The target is an M67 family peptidase from an Anaerolineae bacterium, and the sequence used here may be just one domain of the protein.

Target sequence: MRSSRGIAVLIAEEKLEAIFEHARKAYPHECLGFLVGRFSGEGEVKDVRPARNLMEGTHDRYEMDPQDYLRLEEEIAGSGLEIVGFYHSHPDGQPCPSSFDLERAWEEYFYLIVSVRGGEEVEARLWRMERGGGGFREEEMNVGQS

The site spans helices, loops and strands, and the binder is a 74-residue minibinder that meets it mainly with two helices.

Starting binder: MKSRELLRKILRAASNLDDDETAEFEVGDHTFEIRADGGELYVKDLNDPEASKEYSKQLDNIKRFYKIIRREKQ

Here is the predicted structure of the unmutated complex.
């Protein structure tokens, strides 16, 4: 039986690689950043932007600087793009939401979580926080060639 | 009500809110009031006061963000 349960999100390979490089450079700390694109249709990530992690130095913890969010929103205003989500890394962890992630996530946004093992081995999975506190649902990524 | 619109509008309003000030903004057909007092942010949905319980996690996140914004401003 076929079902349309999630949104397949397009992301260019070079954008995903940029996220991986950020995660490697931040190791053993969590990195954080923004996904910029469009929610319409299948969803698309057009750009990625690193952000400061205000809780750098703690395992499985991150804190977005809300001023970074507001500055990026202003920068892309009128472009037809918006902030569609966030990415962060789990050094030596899993590419899956933690209880901390669940408590801090905003509904409807995409969350790309990157496992960085030993500072080199990367794996990413994409999630979306469901409305009404239903938790994260994994979404399919369609990684394109540039 | 869309969480993305709520996040965006609350953060913008909170970034411009000095202590002892109040601001209002609309999300969909709801009007929200935010008020700063003693470094704490108070948020009320003027069209559905009981809906605040449904937004408790988002409200906690916003209160945390307000404390960050306040520290960075002065």
């Amino acid at each position: 039986m076929r079902s349309s349960r999630g949104i397949a999100v397009l992301i260019a390979e070079e954008k995903l690689e940029a996220i991986f490089e950020h995660a490697r450079k931040a190791y053993p700390h969590e990195c954080l950043g923004f996904l910029v694109g469009r929610f319409s249709g299948e969803g698309e990530v057009k750009d990625v932007r690193p952000a400061r992690n205000l809780m750098e130095g703690t395992h499985d913890r991150y804190e977005m600087d809300p001023q970074d969010y507001l500055r990026l929103e202003e920068e892309i205003a009128g472009s037809g793009l918006e902030i569609v989500g966030f990415y962060h890394s789990h050094p030596d962890g899993q590419p899956c939401p933690s209880s901390f992630d669940l408590e801090r996530a905003w509904e409807e946004y995409f969350y790309l979580i990157v496992s960085v093992r030993g500072g080199e081995e990367v794996e990413a999975r994409l999630w979306r926080m469901e409305r009404g506190g239903g938790g994260f649902r994994e979404e399919e990524m369609n990684v394109g060639q540039s | 009500m869309k969480s993305r619109e709520l996040l965006r509008k609350i953060l913008r309003a909170a970034s411009n809110l000095d202590d002892d000030e109040t601001a209002e903004f609309e999300v969909g057909d709801h009007t929200f009031e935010i008020r700063a007092d003693g470094g704490e942010l108070y948020v009320k949905d003027l069209n559905d006061p009981e809906a605040s319980k449904e937004y408790s996690k988002q409200l906690d996140n916003i209160k945390r963000f307000y404390k960050i914004i306040r520290r960075e401003k002065q």

On the target, Pro66, Tyr69, Leu70 and Trp106 offer nonpolar surface, with Phe39 and Tyr109 to one side. Around them lie charged residues, including Glu63, Glu73, Arg104 and Glu108. All structures and outcomes here are computed, and no affinity has been measured. Each step mutates the running best binder and is compared with it.

The first step is I69A, in helix 2, and this variant is expected to show weaker binding than the starting design. The binder's Ile69 rests against the target's Pro66, which alanine no longer reaches. A methyl group is probably too small to cover that nonpolar ring. The binder's Ser3 also loses its hold on the target's Glu107 and Glu108.

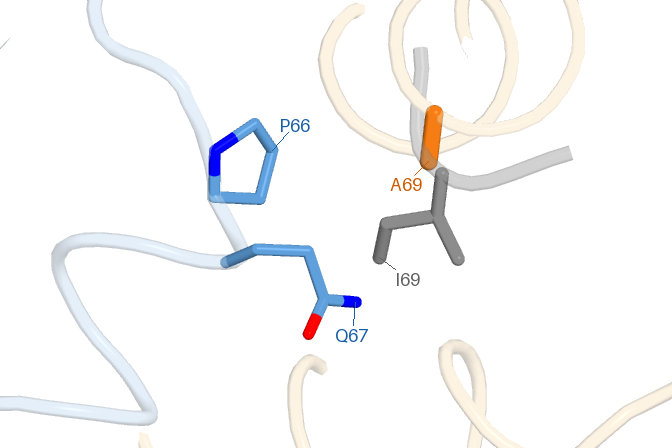
I69A near the target's Pro66 and Gln67, with the old side chain gray, the new one orange and target residues blue. The close-ups each come from a single predicted structure, whose polar contacts are dashed; the description keeps to bonds found in a majority of the models.

R4Y/R12D/I69T/E72L appears to impair predicted binding severely. Tyrosine at binder position 4 stays against the target's Phe39 and Tyr109 but gives up the salt bridge to Glu108. Aspartate at 12 loses the bridge to the target's Glu73 and brings negative charge to an acidic area. Threonine at 69 only grazes Pro66 and Gln67, while leucine at 72 removes a like-charge pairing with the target's Asp65 but makes little contact. The blame cannot be divided among them.

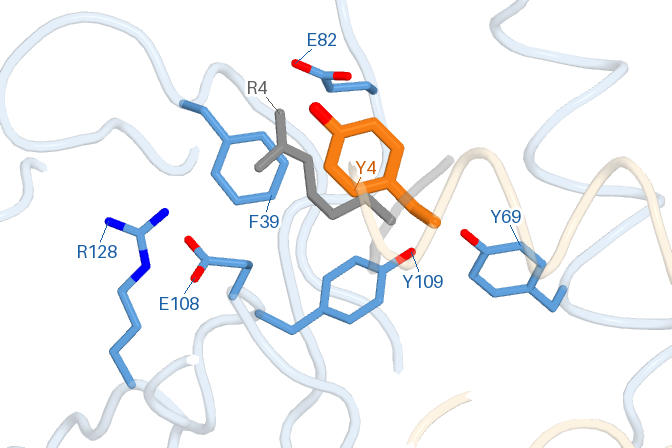
R4Y with the target's Phe39, Glu108, Tyr109 and Arg128.

In the L11M/K57E/F65L/I68A variant, the modelled interaction is greatly weakened. No reliable placement emerges, so only the old contacts can guide us. The binder's Leu11, Phe65 and Ile68 all touch the target's Pro66, and shrinking two while reshaping the third may undo that cluster. K57E also puts an acid where lysine lay against the target's Glu103.

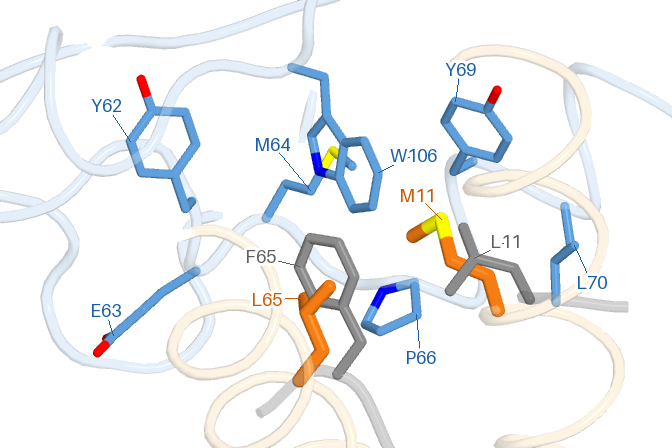
F65L and L11M around the target's Met64, Pro66, Tyr69 and Leu70.

The N61D variant binds the target about equally, going by the prediction, and is not kept. The binder's Asn61 lies against the target's Trp106, whereas aspartate forms a salt bridge with Arg104 instead. The binder shifts, its Lys2 picking up contacts as Met1 and Ser3 lose theirs. The gains and losses seem to cancel.

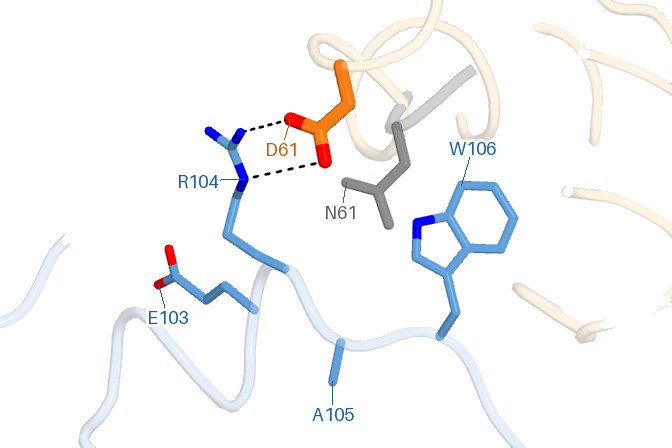
N61D beside the target's Arg104 and Trp106.

Next is R64L, which is predicted to bind more weakly than the running best. The binder's Arg64 lies along the target's Glu63 and Arg104, forming a salt bridge with the glutamate. Leucine loses the bridge and only brushes Arg104. That suggests the ion pair is worth more than relief from having two positive charges close together.

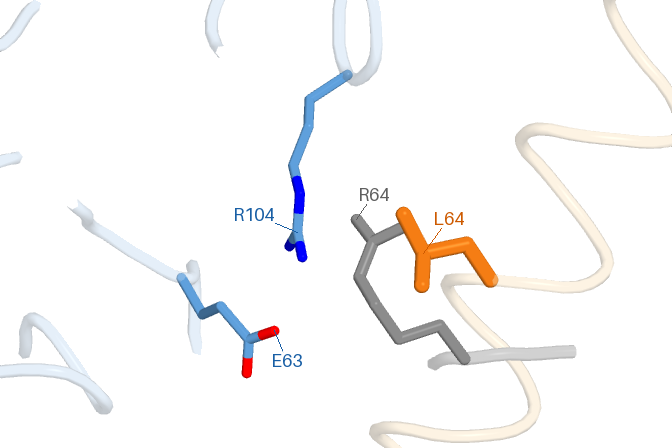
R64L with the target's Glu63 and Arg104.

R12F, in helix 1, appears to impair binding in the model. The binder's Arg12 pairs with the target's Glu73, while phenylalanine makes only glancing contact with Leu70. The ring apparently finds too little nonpolar surface to repay the lost salt bridge.

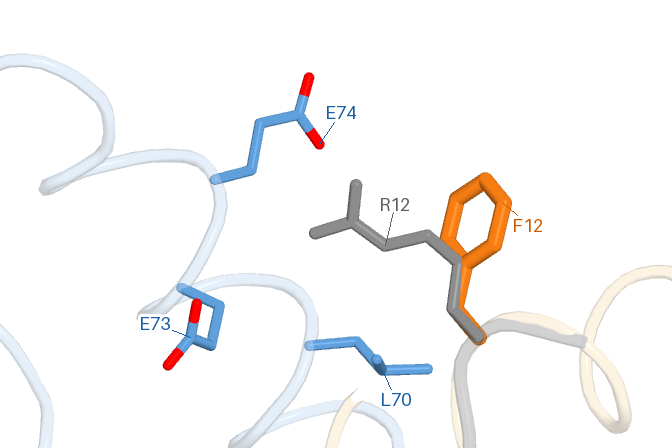
R12F near the target's Leu70, Glu73 and Glu74.

With M1V/R4Y/L11M/N61S, the interaction is predicted to weaken. Valine at binder position 1 keeps the hydrogen bond to the target's Arg131, as a backbone contact can. Tyrosine at 4 trades the Glu108 salt bridge for packing and a backbone hydrogen bond to Tyr109. Methionine at 11 keeps Tyr69 but loses Pro66 and Leu70, and serine at 61 lets go of Trp106. Thinner nonpolar coverage is a plausible cause, though no mutation is isolated.

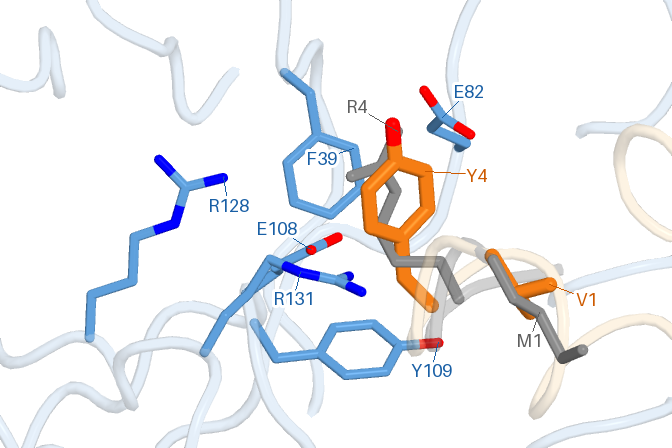
R4Y and M1V with the target's Phe39, Glu108, Tyr109 and Arg131.

The S3T/N61D/R64I/I69M variant is computed to bind much worse, and the model cannot settle on a bound arrangement. N61D is roughly neutral alone, which points toward the other mutations or the combination. Isoleucine at binder position 64 cannot form a salt bridge with the target's Glu63, and positions 3 and 69, which touched Glu107 and Pro66 respectively, change too.

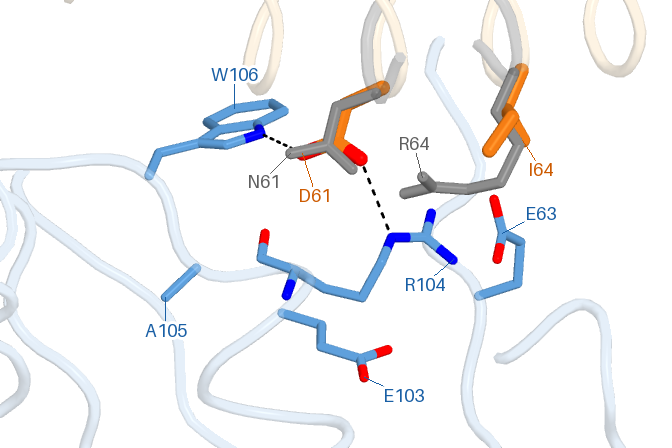
N61D and R64I near the target's Glu63, Arg104 and Trp106.

The R4V variant is expected to show stronger binding, and it becomes the running best. Valine in helix 1 keeps contact with the target's Phe39 and Tyr109, giving up both the salt bridge to Glu108 and the like-charge approach to Arg128. A compact nonpolar group seems sufficient against these rings. Relief of repulsion may help, although arginine's balance of attraction and repulsion could depend on the rest of the interface.

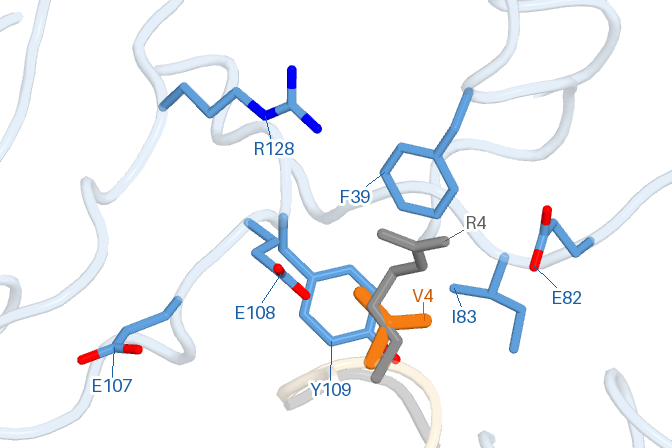
R4V with the target's Phe39, Glu108, Tyr109 and Arg128.

L11M, now tried alone, appears to impair the predicted binding. Methionine reaches the same target residues as leucine, namely Pro66, Tyr69 and Leu70, although the binder's Arg12 slips off Leu70. The contacts explain little here. Perhaps the more flexible chain fits less snugly or costs more to hold still.

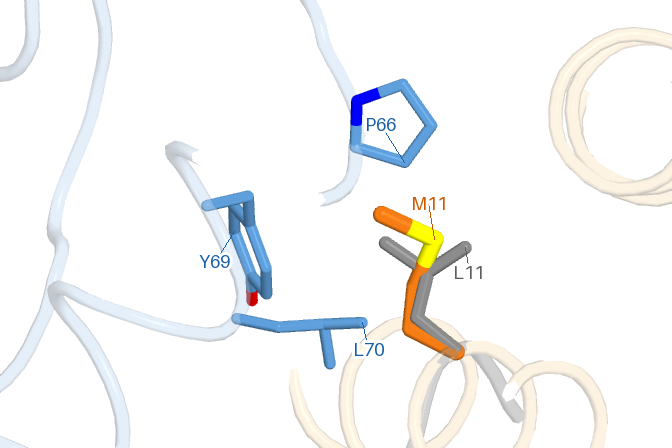
L11M against the target's Pro66, Tyr69 and Leu70.

In the L11I/Q58K/I62Q/R64Q variant, the computed interaction is weakened. Isoleucine at binder position 11 misses the target's Pro66. Lysine at 58 stays on Trp106 and adds a hydrogen bond to the Ala105 backbone, but glutamine at 62 leaves Trp106 for Arg104, and glutamine at 64 loses the Glu63 salt bridge. That last loss echoes R64L, though reduced nonpolar contact could matter as much.

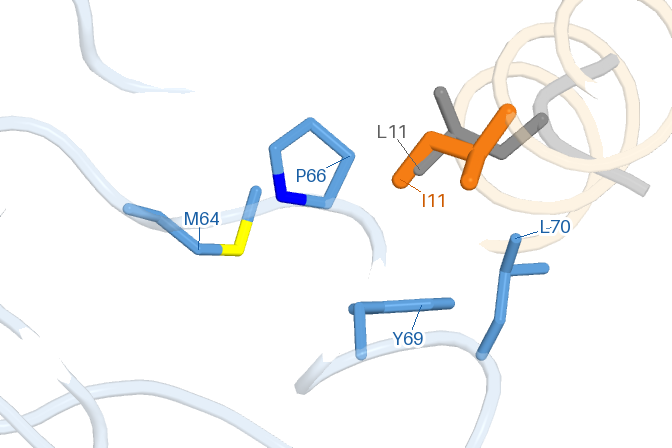
L11I with the target's Met64, Pro66, Tyr69 and Leu70.

The L7I/R8Y/N61W/F65K variant is predicted to bind far worse, and no dependable model of the complex results. F65K puts a charge where the binder's ring lay on the target's Met64 and Pro66, and R8Y removes a positive partner for Glu73. L7I and N61W both reshape side chains that touched Trp106. Any of these could contribute.

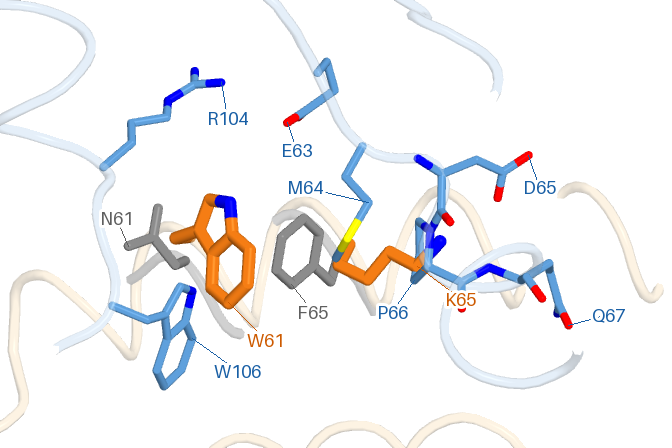
N61W and F65K, laid onto the earlier design's pose, near the target's Met64, Pro66, Arg104 and Trp106.

S3L is expected to give binding on par with the running best, and it is not carried forward. Like the serine it replaces, leucine touches the target's Glu107 and makes a backbone hydrogen bond to Glu108, and it adds contact with Arg131. Further along helix 1, however, the binder's Leu11 loses Pro66 and its Arg12 loses Leu70 and Glu74, which may offset the gain.

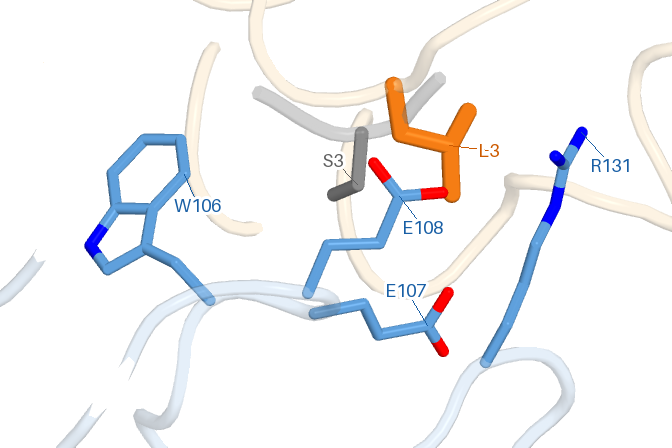
S3L beside the target's Glu107, Glu108 and Arg131.

V4R/N61L/F65W/I69L appears to improve binding in the model, and all four mutations are carried forward. The restored binder Arg4 forms salt bridges with the target's Glu82 and Glu108. In helix 2, Leu61 lies against the target's Arg104 and Trp106. The larger ring of Trp65 keeps Met64 and Pro66 while also reaching Tyr69 and Trp106, and Leu69 extends from Pro66 to Gln67 and Leu70.

Since position 4 is back where it began, the advantage over the starting design belongs to the three helix 2 mutations as a group. Broader nonpolar coverage is the likely reason, but their individual shares are unknown.

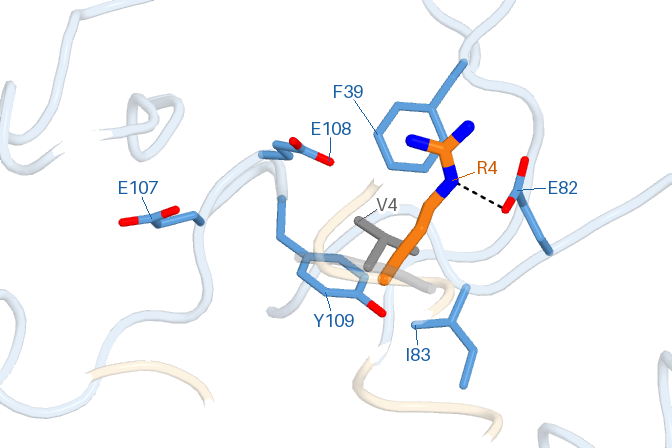
V4R with the target's Phe39, Glu82, Glu108 and Tyr109.

In the L61M variant, the interaction is predicted to be weakened. Methionine keeps the target's Arg104 and Trp106 and adds Ala105, but the binder's Trp65 loses Trp106 and its Gln58 loses Glu107. The longer side chain may reach further at its neighbors' expense.

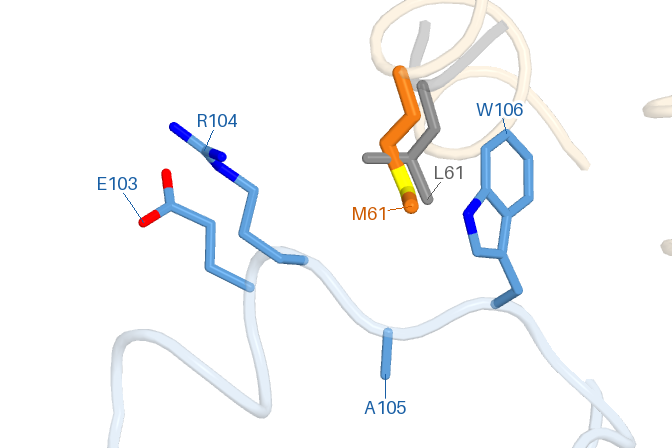
L61M among the target's Arg104, Ala105 and Trp106.

The N47T variant is predicted to bind better, and it becomes the running best. Position 47 is in a binder loop, where neither residue makes lasting contact with the target. The binder's Gln58 gains a hydrogen bond to the backbone of the target's Ala105, so the effect may be indirect, but the contacts do not show how it arises.

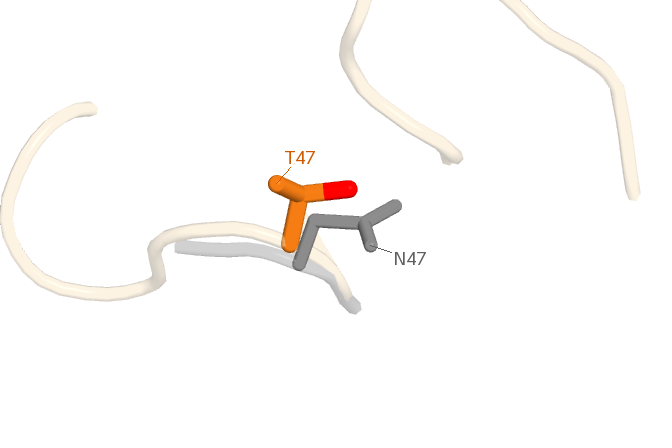
N47T, with no target residue close enough to draw.

D60K is expected to leave binding level with the running best, and it is not kept. Neither side chain at this helix 2 position engages the target, which may be why reversing the charge is tolerated. The hydrogen bond from the binder's Gln58 to the target's Ala105 disappears, casting doubt on it as the explanation for N47T.

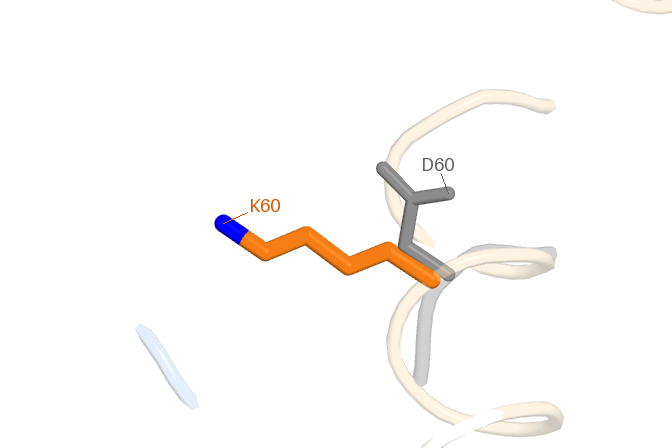
D60K, with no target residue near enough to be shown.

L7M appears to impair predicted binding. Both side chains sit in helix 1 against the target's Tyr69, Trp106 and Tyr109, so the contacts do not account for the difference. As at position 11, branched leucine may simply fit better than flexible methionine.

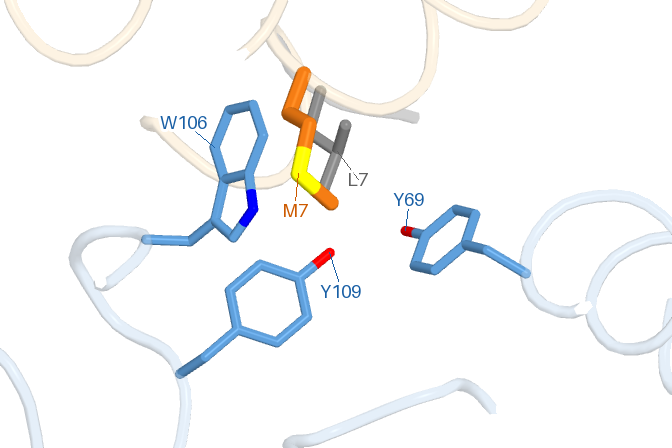
L7M against the target's Tyr69, Trp106 and Tyr109.

The best design overall is therefore the starting binder with N47T/N61L/F65W/I69L. It is predicted to bind far better than the start, and its interface is modelled with confidence.

Final binder: MKSRELLRKILRAASNLDDDETAEFEVGDHTFEIRADGGELYVKDLTDPEASKEYSKQLDLIKRWYKILRREKQ

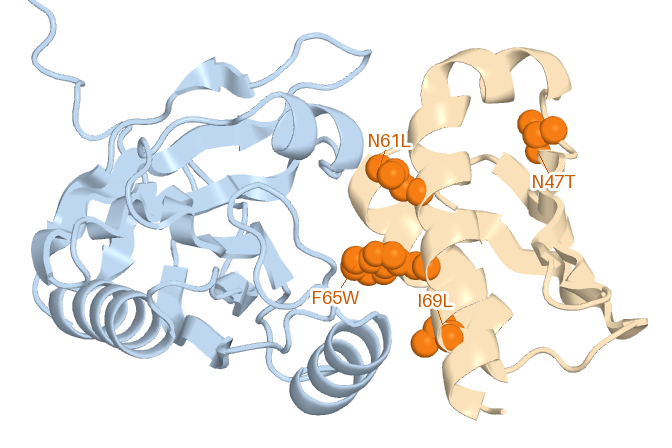
The final complex, with the target pale blue, the binder pale orange and side chains that differ from the start as orange spheres.

The predictions favor a binder that covers the target's Pro66, Tyr69, Leu70 and Trp106 with well-fitted nonpolar side chains. In helix 1, that means leucine at 7 and 11. In helix 2, it means Leu61, Trp65 and Leu69 together, supported by Ile62 and Ile68. At the rim, they favor arginine at binder positions 12 and 64, facing the target's Glu73 and Glu63. Position 4 needs to cover the target's Phe39 and Tyr109, which valine and arginine each do in a favored design. Threonine is preferred at loop position 47 for unclear reasons, while binder positions 3 and 60 tolerate the changes tried.

The predictions argue against methionine in place of leucine at binder positions 7, 11 and 61, alanine at 69, and swapping the arginines at 12 or 64 for nonpolar residues. They also discourage altering several side chains around the target's Pro66 and Trp106 in ways that shrink them or add charge.